# Side-chain variations in a minibinder against zeta toxin

The target is bacterial zeta toxin, or possibly one domain of it.

Target sequence: MPKLYIISGCNGAGKTTASYTILPEMLDCREFVNADEIARGISPFKPESVSIQAGKIMIERISNLMANGTDFAIETTLATKIYAKIIRYAQERGYKVTLLFFWLSMPNLAVERVKMRVASGGHNIEEKTIRRRYDIGIKNLFSLYIPLCEYWMIINNSTIPQELIAEGGKSMEPKIYNKTTYNKLINYERTGD

Starting minibinder sequence: MSEEEYREFRSKEIIAEVKRLVREHPATREFVRRLLGGRELEEMNLEELMEVMSELHEKLLDMEVEKEIKRKRLIDDGKISPND

Co-folded model of the target and the binder:
């Protein structure tokens, strides 16, 4: 049964490495898709100038992976709704979708981690964009992505060790391990903006 | 180049690119009009223009994803060839 992993959370969350600790079966998944990395591969200094081209390449790659029944992962902040369409299409093709959401307890922590990445030669993201993506990603998680996925986990990756906040699935009752944090995240959606 | 000159150059570059993308993708015209909220692109500062461009690129990516999914579904249903 083919699997699609949605590895999600704000910029700077350390999502990929943390995923292997949380879900060791992902070590067998060797195909990762990230639209920003595709754009940087085409235009390393102006990746925003090739976003449509990067999107076309991403979809063609995803289509080929699904045609072969290959497990793959998509990395995203969830600040966009396009991955809901990709998830539904994958499910039509028989994929089981697992979503991991790596949460940082403050948006300032995300900003600081991106700054350190830039100081080490990484790609810069404007602070306003980081904060917007942080906010929208949490809202979309609850309103759009959790209802779609066969399985999901919300993980606090602010410190070491990681903390499992909750897990569930569209055919499974949620298990809530940290009710205070979980309620904060749900209320984050309800306060909107 | 001074910071003010750079910001003006970059702003003009973004304005031209937004106009080009809307011209090439007319379905985005109403979406961009709503983003501007009655303002002209030339009235916006660099940070606002970068946000408009980011939103427009996300919209275009979404439209491309939807188009490709519809095409793949038609292929799956035998209504068109994979080489169309």
């Amino acid at each position: 049964m083919p699997k699609l992993y949605i590895i999600s959370g704000c910029n700077g969350a350390g999502k990929t490495t943390a995923s292997y600790t949380i879900l060791p079966e992902m070590l067998d998944c060797r195909e990762f898709v990230n639209a920003d990395e595709i754009a940087r591969g085409i235009s390393p200094f102006k990746p925003e100038s090739v976003s449509i081209q990067a999107g076309k390449i991403m979809i063609e790659r995803i289509s080929n992976l699904m045609a072969n029944g290959t497990d793959f992962a998509i990395e995203t902040t969830l600040a966009t709704k396009i991955y809901a369409k990709i998830i539904r299409y994958a499910q039509e093709r028989g994929y089981k979708v697992t979503l991991l959401f790596f949460w940082l307890s403050m948006p300032n922590l995300a900003v600081e981690r991106v700054k350190m990445r830039v100081a080490s030669g990484g790609h810069n993201i404007e602070e306003k964009t980081i904060r917007r993506r942080y906010d929208i990603g949490i809202k979309n998680l609850f309103s759009l992505y959790i209802p779609l996925c066969e399985y999901w986990m919300i993980i606090n990756n602010s410190t070491i060790p990681q903390e499992l906040i909750a897990e569930g699935g569209k055919s499974m009752e949620p298990k809530i391990y940290n009710k205070t944090t979980y309620n904060k995240l749900i209320n984050y959606e309800r306060t909107g903006d | 180049m001074s910071e003010e000159e750079y910001r003006e150059f970059r702003s003009k570059e973004i304005i031209a690119e937004v106009k080009r993308l809307v011209r090439e993708h007319p379905a985005t015209r109403e979406f961009v009009r709503r983003l501007l909220g009655g303002r002209e692109l030339e009235e916006m500062n660099l940070e606002e223009l970068m946000e408009v461009m980011s939103e427009l690129h996300e919209k275009l990516l979404d439209m491309e994803v939807e188009k490709e999914i519809k095409r793949k579904r038609l292929i799956d249903d035998g209504k068109i060839s994979p080489n169309d």

All structures and binding effects described here are computed predictions, which only experiments could confirm.

## Round 1: L60Y

Leu60, in the binder's third helix, rests against the target's Ile52, and L60Y replaces it with a larger, aromatic residue. Predicted binding is weaker, so the starting design remains the incumbent. The variant cannot be placed reliably on the target, but the tyrosine ring may be too bulky for a spot that accommodates leucine.

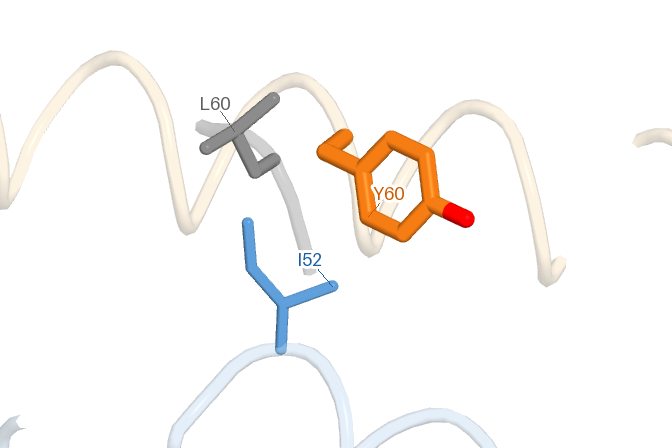
L60Y beside target Ile52, with the old side chain in gray, the new one in orange and the target residue in blue. In every panel, a dashed line is a polar contact in that particular model; the description keeps to bonds found in a majority of the models.

## Round 2: E47N

Binder Glu47, in helix 3, grazes the target's loop residue Glu126, and E47N substitutes a shorter, neutral amide. Predicted binding is essentially unchanged, and the incumbent stays. Asn47 brushes target Lys128 instead, while binder Lys72 loses contact with target Tyr89. Position 47 seems too peripheral for its charge to matter much.

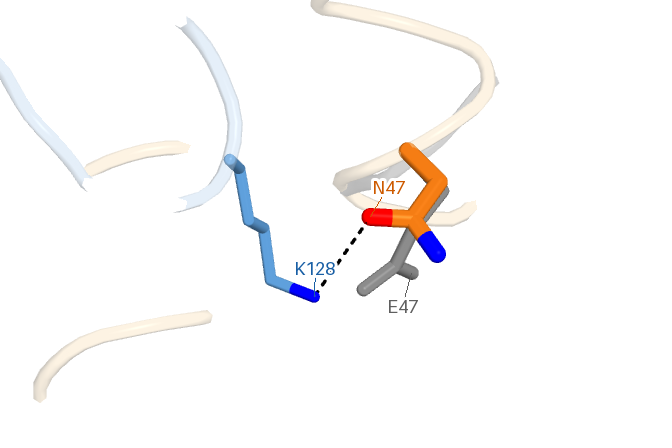
E47N near target Lys128, with the old binder superimposed on the new pose.

## Round 3: L60G

L60G removes the binder side chain that lies against target Ile52. The variant ranks lower and is set aside. It has no dependable modelled pose, though glycine would be expected to give up nonpolar contact and loosen the helix. Together with L60Y, this suggests a preference for a medium-sized aliphatic residue.

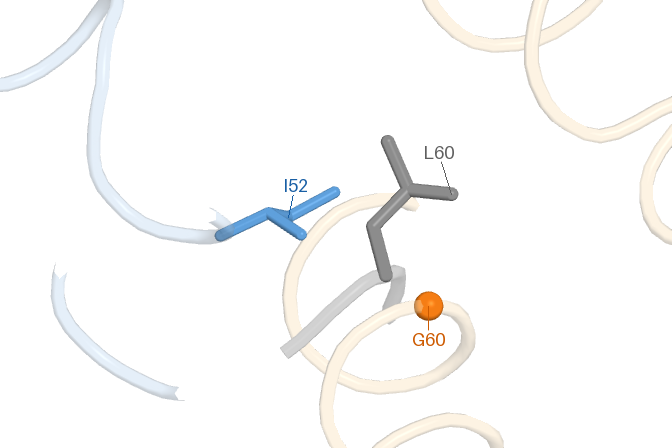
L60G beside target Ile52.

## Round 4: E51S

In helix 3, binder Glu51 forms a salt bridge with target Arg132. E51S exchanges the acid for a small hydroxyl side chain. Predicted affinity holds about level, and the mutation is not kept. Ser51 lies against target Lys128, so either this contact compensates or the bridge contributes little.

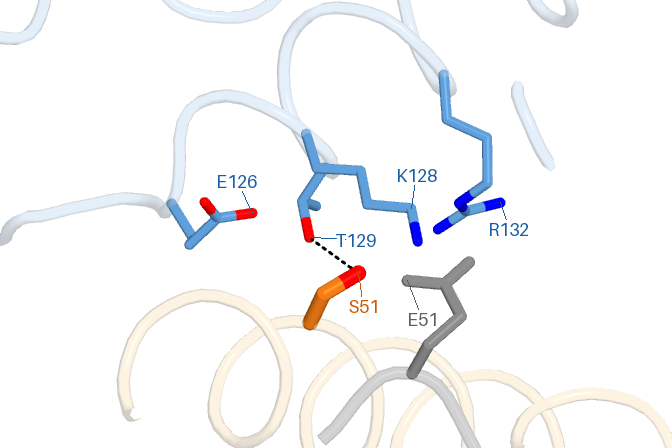
E51S among target Glu126, Lys128, Thr129 and Arg132.

## Round 5: S54T

Binder Ser54, one helical turn further along, only just reaches target Arg132. S54T retains the hydroxyl and adds a methyl group. Predicted affinity rises, and the variant becomes the incumbent. Thr54 makes glancing contact with Thr129, Arg132 and Arg133 on a target helix. It may fill the space more closely, although such light contacts hardly explain the gain alone.

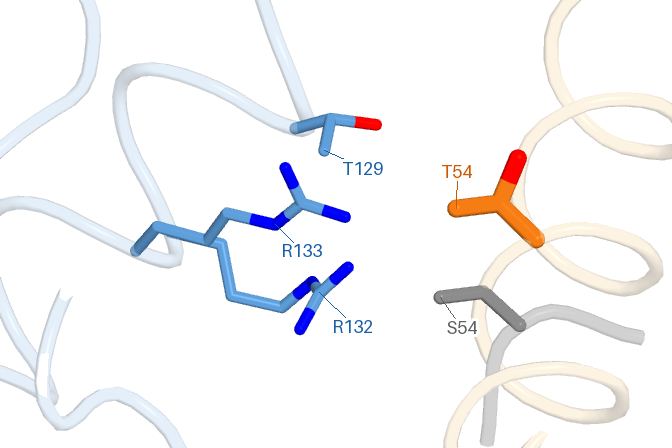
S54T facing target Thr129, Arg132 and Arg133.

## Round 6: D62F

Asp62, in binder helix 3, hydrogen-bonds to the target's loop residue Thr80 and sits against Ile82. D62F puts a large nonpolar ring in its place. Predicted binding is far weaker, and Asp62 is retained. No trustworthy pose emerges, but phenylalanine cannot make that hydrogen bond and may also crowd the site.

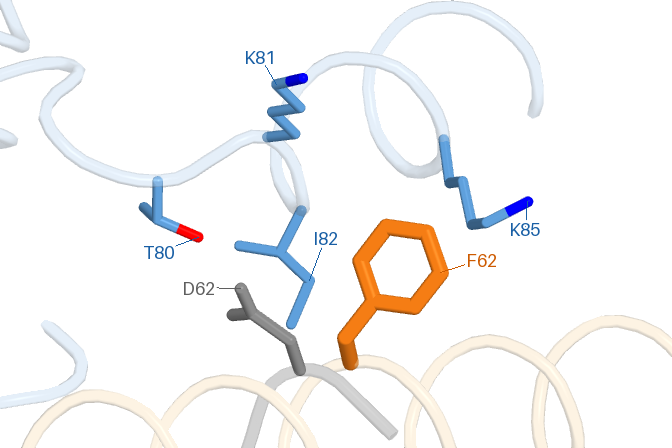
D62F with target Thr80, Lys81, Ile82 and Lys85.

## Round 7: R39K and M53R

R39K swaps one basic residue for another in a binder loop, while M53R adds a positive charge to helix 3. Neither original residue touches the target consistently. Predicted binding is improved, and both mutations join S54T in the incumbent. Lys39 still has no lasting contact, whereas Arg53 lies along target Glu48 and forms a salt bridge with it. That charge pair is a plausible explanation, but the two mutations are not tested separately.

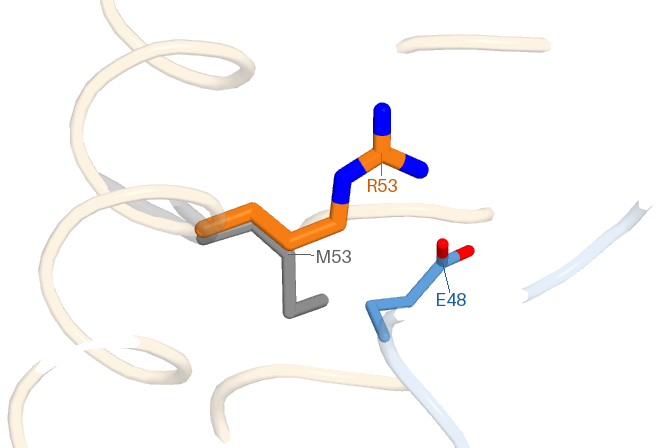
M53R next to target Glu48.

## Round 8: L61F

Binder Leu61, in helix 3, contacts target Ser51, and L61F enlarges it to an aromatic ring. The result is a predicted gain, which is carried forward. Phe61 keeps the Ser51 contact and also reaches target Ala35, Ala54, Gly55 and Met58. These mostly small helical residues probably leave a hollow that the flat ring fills better than leucine does.

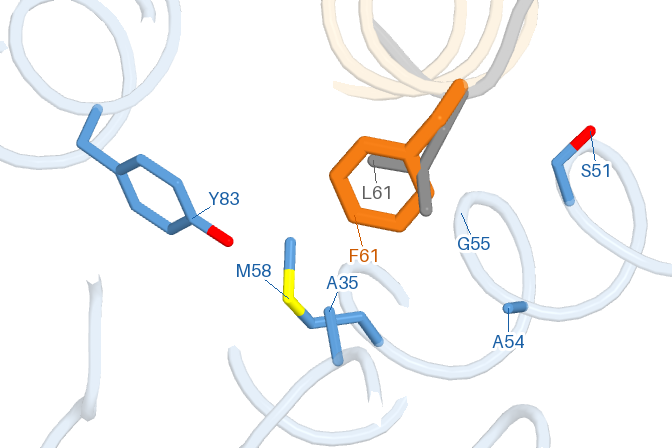
L61F amid target Ala35, Ser51, Ala54, Gly55, Met58 and Tyr83.

## Round 9: R53W and F61I

R53W replaces the binder arginine paired with target Glu48, and F61I puts a β-branched residue where the ring meets target Ala35, Ser51, Ala54, Gly55 and Met58. Predicted affinity falls sharply, so the incumbent stands. The variant's placement is too uncertain to assign contacts. Tryptophan cannot form the salt bridge and isoleucine probably underfills the hollow, but their shares of the loss are unknown.

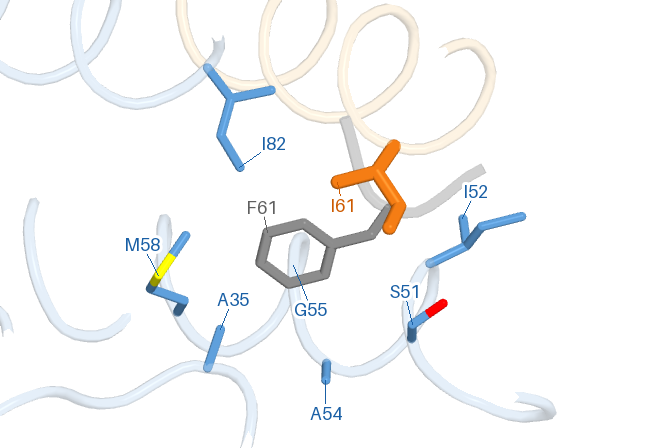
F61I with target residues including Ala35, Ser51, Ala54, Gly55 and Met58.

## Round 10: V65I

Val65, in binder helix 3, nestles among target Gly55, Ile59, Ile82 and Ile86. V65I lengthens it by one carbon. The variant ranks about level with the incumbent, which keeps valine. Ile65 preserves these contacts and adds target Met58, suggesting that this nonpolar patch has spare room but is already adequately covered.

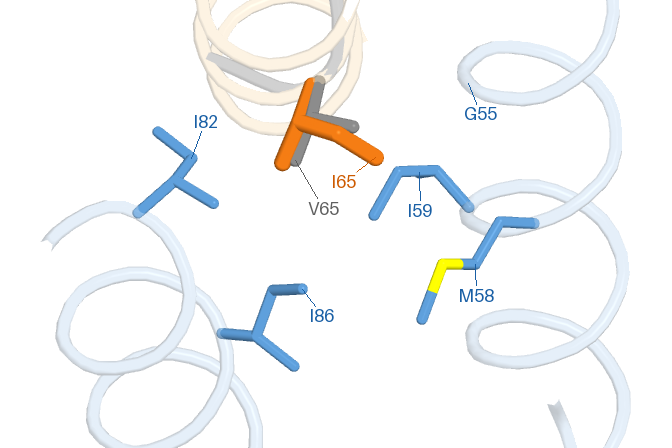
V65I among target Gly55, Met58, Ile59, Ile82 and Ile86.

## Round 11: E58M and K72M

Binder Glu58 forms salt bridges with target Arg132 and Arg133. Further along helix 3, Lys72 pairs with target Glu60 and touches Ser63 and Tyr89. E58M and K72M make both positions nonpolar. A large predicted loss follows, and neither is adopted.

Met58 merely skims target Ala79 and Arg133, Met72 retains only Tyr89, and the binder's loop residue His25 parts from target Ile52. The missing salt bridges are a likely cause, though either position could dominate.

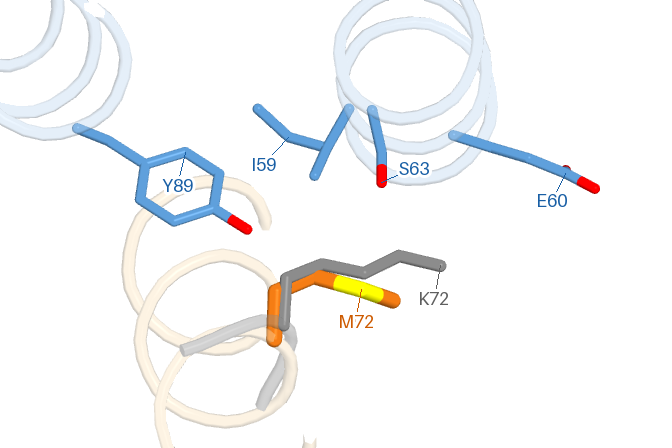
K72M near target Ile59, Glu60, Ser63 and Tyr89.

## Round 12: D62I

D62I places a branched hydrocarbon where binder Asp62 hydrogen-bonds to target Thr80 and touches Ile82. Predicted binding is reduced, leaving the incumbent in place. Ile62 still meets Ile82, as binder Glu66 now does too, but the hydrogen bond is gone. Since phenylalanine also ranks lower here, the polar interaction appears to be worth more than added nonpolar surface.

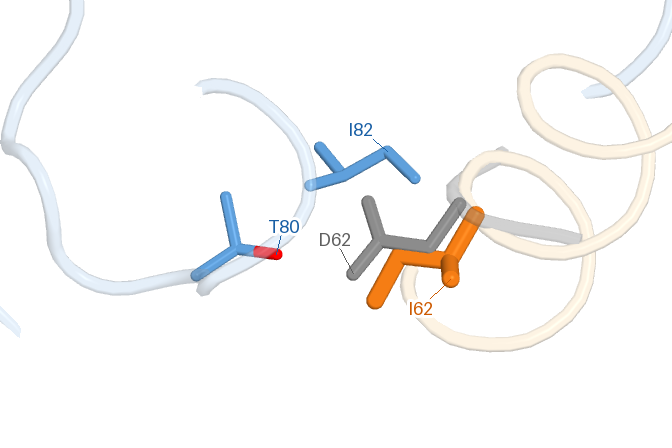
D62I beside target Thr80 and Ile82.

## Round 13: E64K

Glu64, in binder helix 3, leans on target Ile52 and Lys56, and E64K reverses its charge. There is no appreciable change in predicted binding, and glutamate stays. Lys64 holds both contacts and adds target Gly55. The position probably works through the hydrocarbon stem that both side chains share.

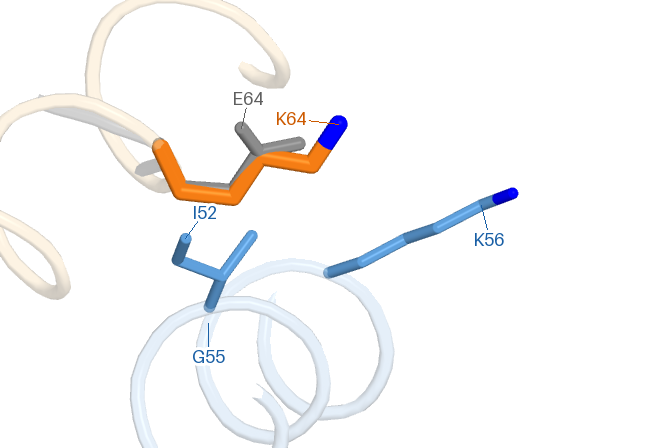
E64K alongside target Ile52, Gly55 and Lys56.

## Round 14: E55R

In the incumbent, Glu55 of helix 3 touches target Arg132 without the salt bridge it makes in the starting design. E55R turns it positive. Predicted affinity is about the same, and the mutation is left out. Arg55 stays against Arg132 despite the like charges, perhaps because solvent and neighboring binder acids soften the repulsion.

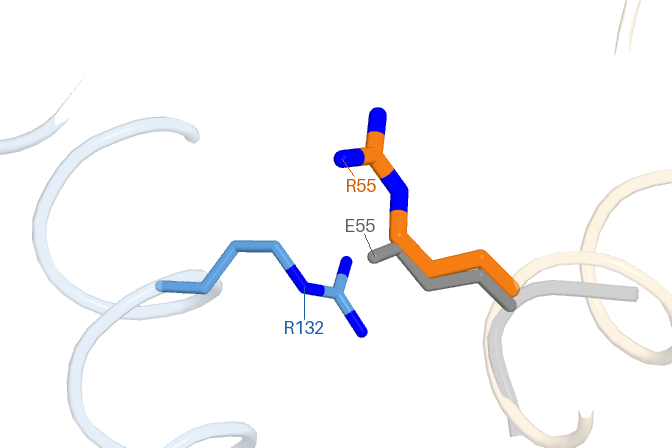
E55R next to target Arg132.

## Round 15: E58T and K72R

E58T shortens and neutralizes the binder acid that bridges target Arg132 and Arg133. K72R conserves the binder's positive charge beside target Glu60, Ser63 and Tyr89. The pair ranks lower and is not kept.

Thr58 makes only faint contact with target Thr80 and Arg133, while Arg72 keeps Ser63 and Tyr89 but lacks the Glu60 bridge. Elsewhere, binder Arg53 settles against target Glu48, and binder Glu51 leaves target Lys128. As in round 11, lost salt bridges may explain the result, without singling out either position.

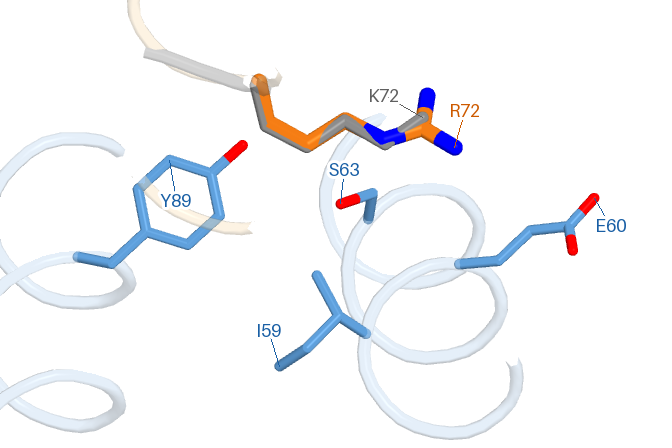
K72R near target Ile59, Glu60, Ser63 and Tyr89.

## The final design and what the target favors

The best design is the incumbent from round 8. It carries R39K, M53R, S54T and L61F, ranks far higher than the start and has a confidently predicted interface.

Final sequence: MSEEEYREFRSKEIIAEVKRLVREHPATREFVRRLLGGKELEEMNLEELMEVRTELHEKLFDMEVEKEIKRKRLIDDGKISPND

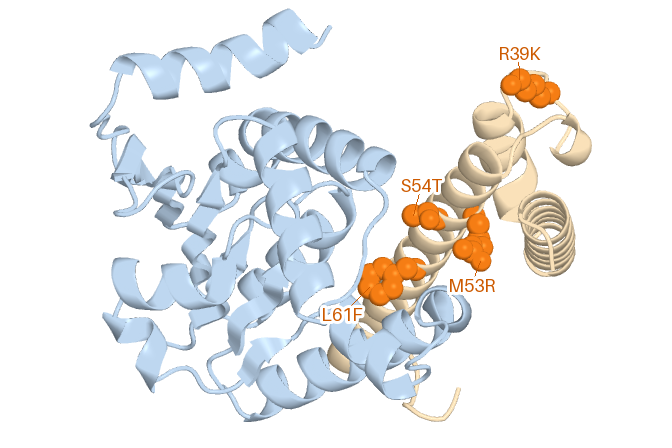
The final complex, with the target in pale blue, the binder in pale orange and side chains that differ from the start as orange spheres.

The predictions favor a binder whose third helix presents a closely fitted nonpolar center. Phenylalanine suits position 61, over target Ala35, Ala54 and Gly55. Leucine suits position 60, against target Ile52, and either valine or isoleucine serves at 65, among target Ile59, Ile82 and Ile86.

Around this center they favor threonine at binder position 54 and a hydrogen-bonding aspartate at 62, facing target Thr80. They also favor complementary charges: binder Arg53 with target Glu48, binder Glu58 with target Arg132 and Arg133, and binder Lys72 with target Glu60. The evidence for these three comes only from paired mutations. Binder positions 47, 51, 55 and 64 each tolerate the charge removal or reversal tried.

The changes to avoid, on these predictions, are glycine or tyrosine at 60, nonpolar replacements at 62, and paired substitutions that give up Arg53 and Phe61 or the salt bridges at 58 and 72.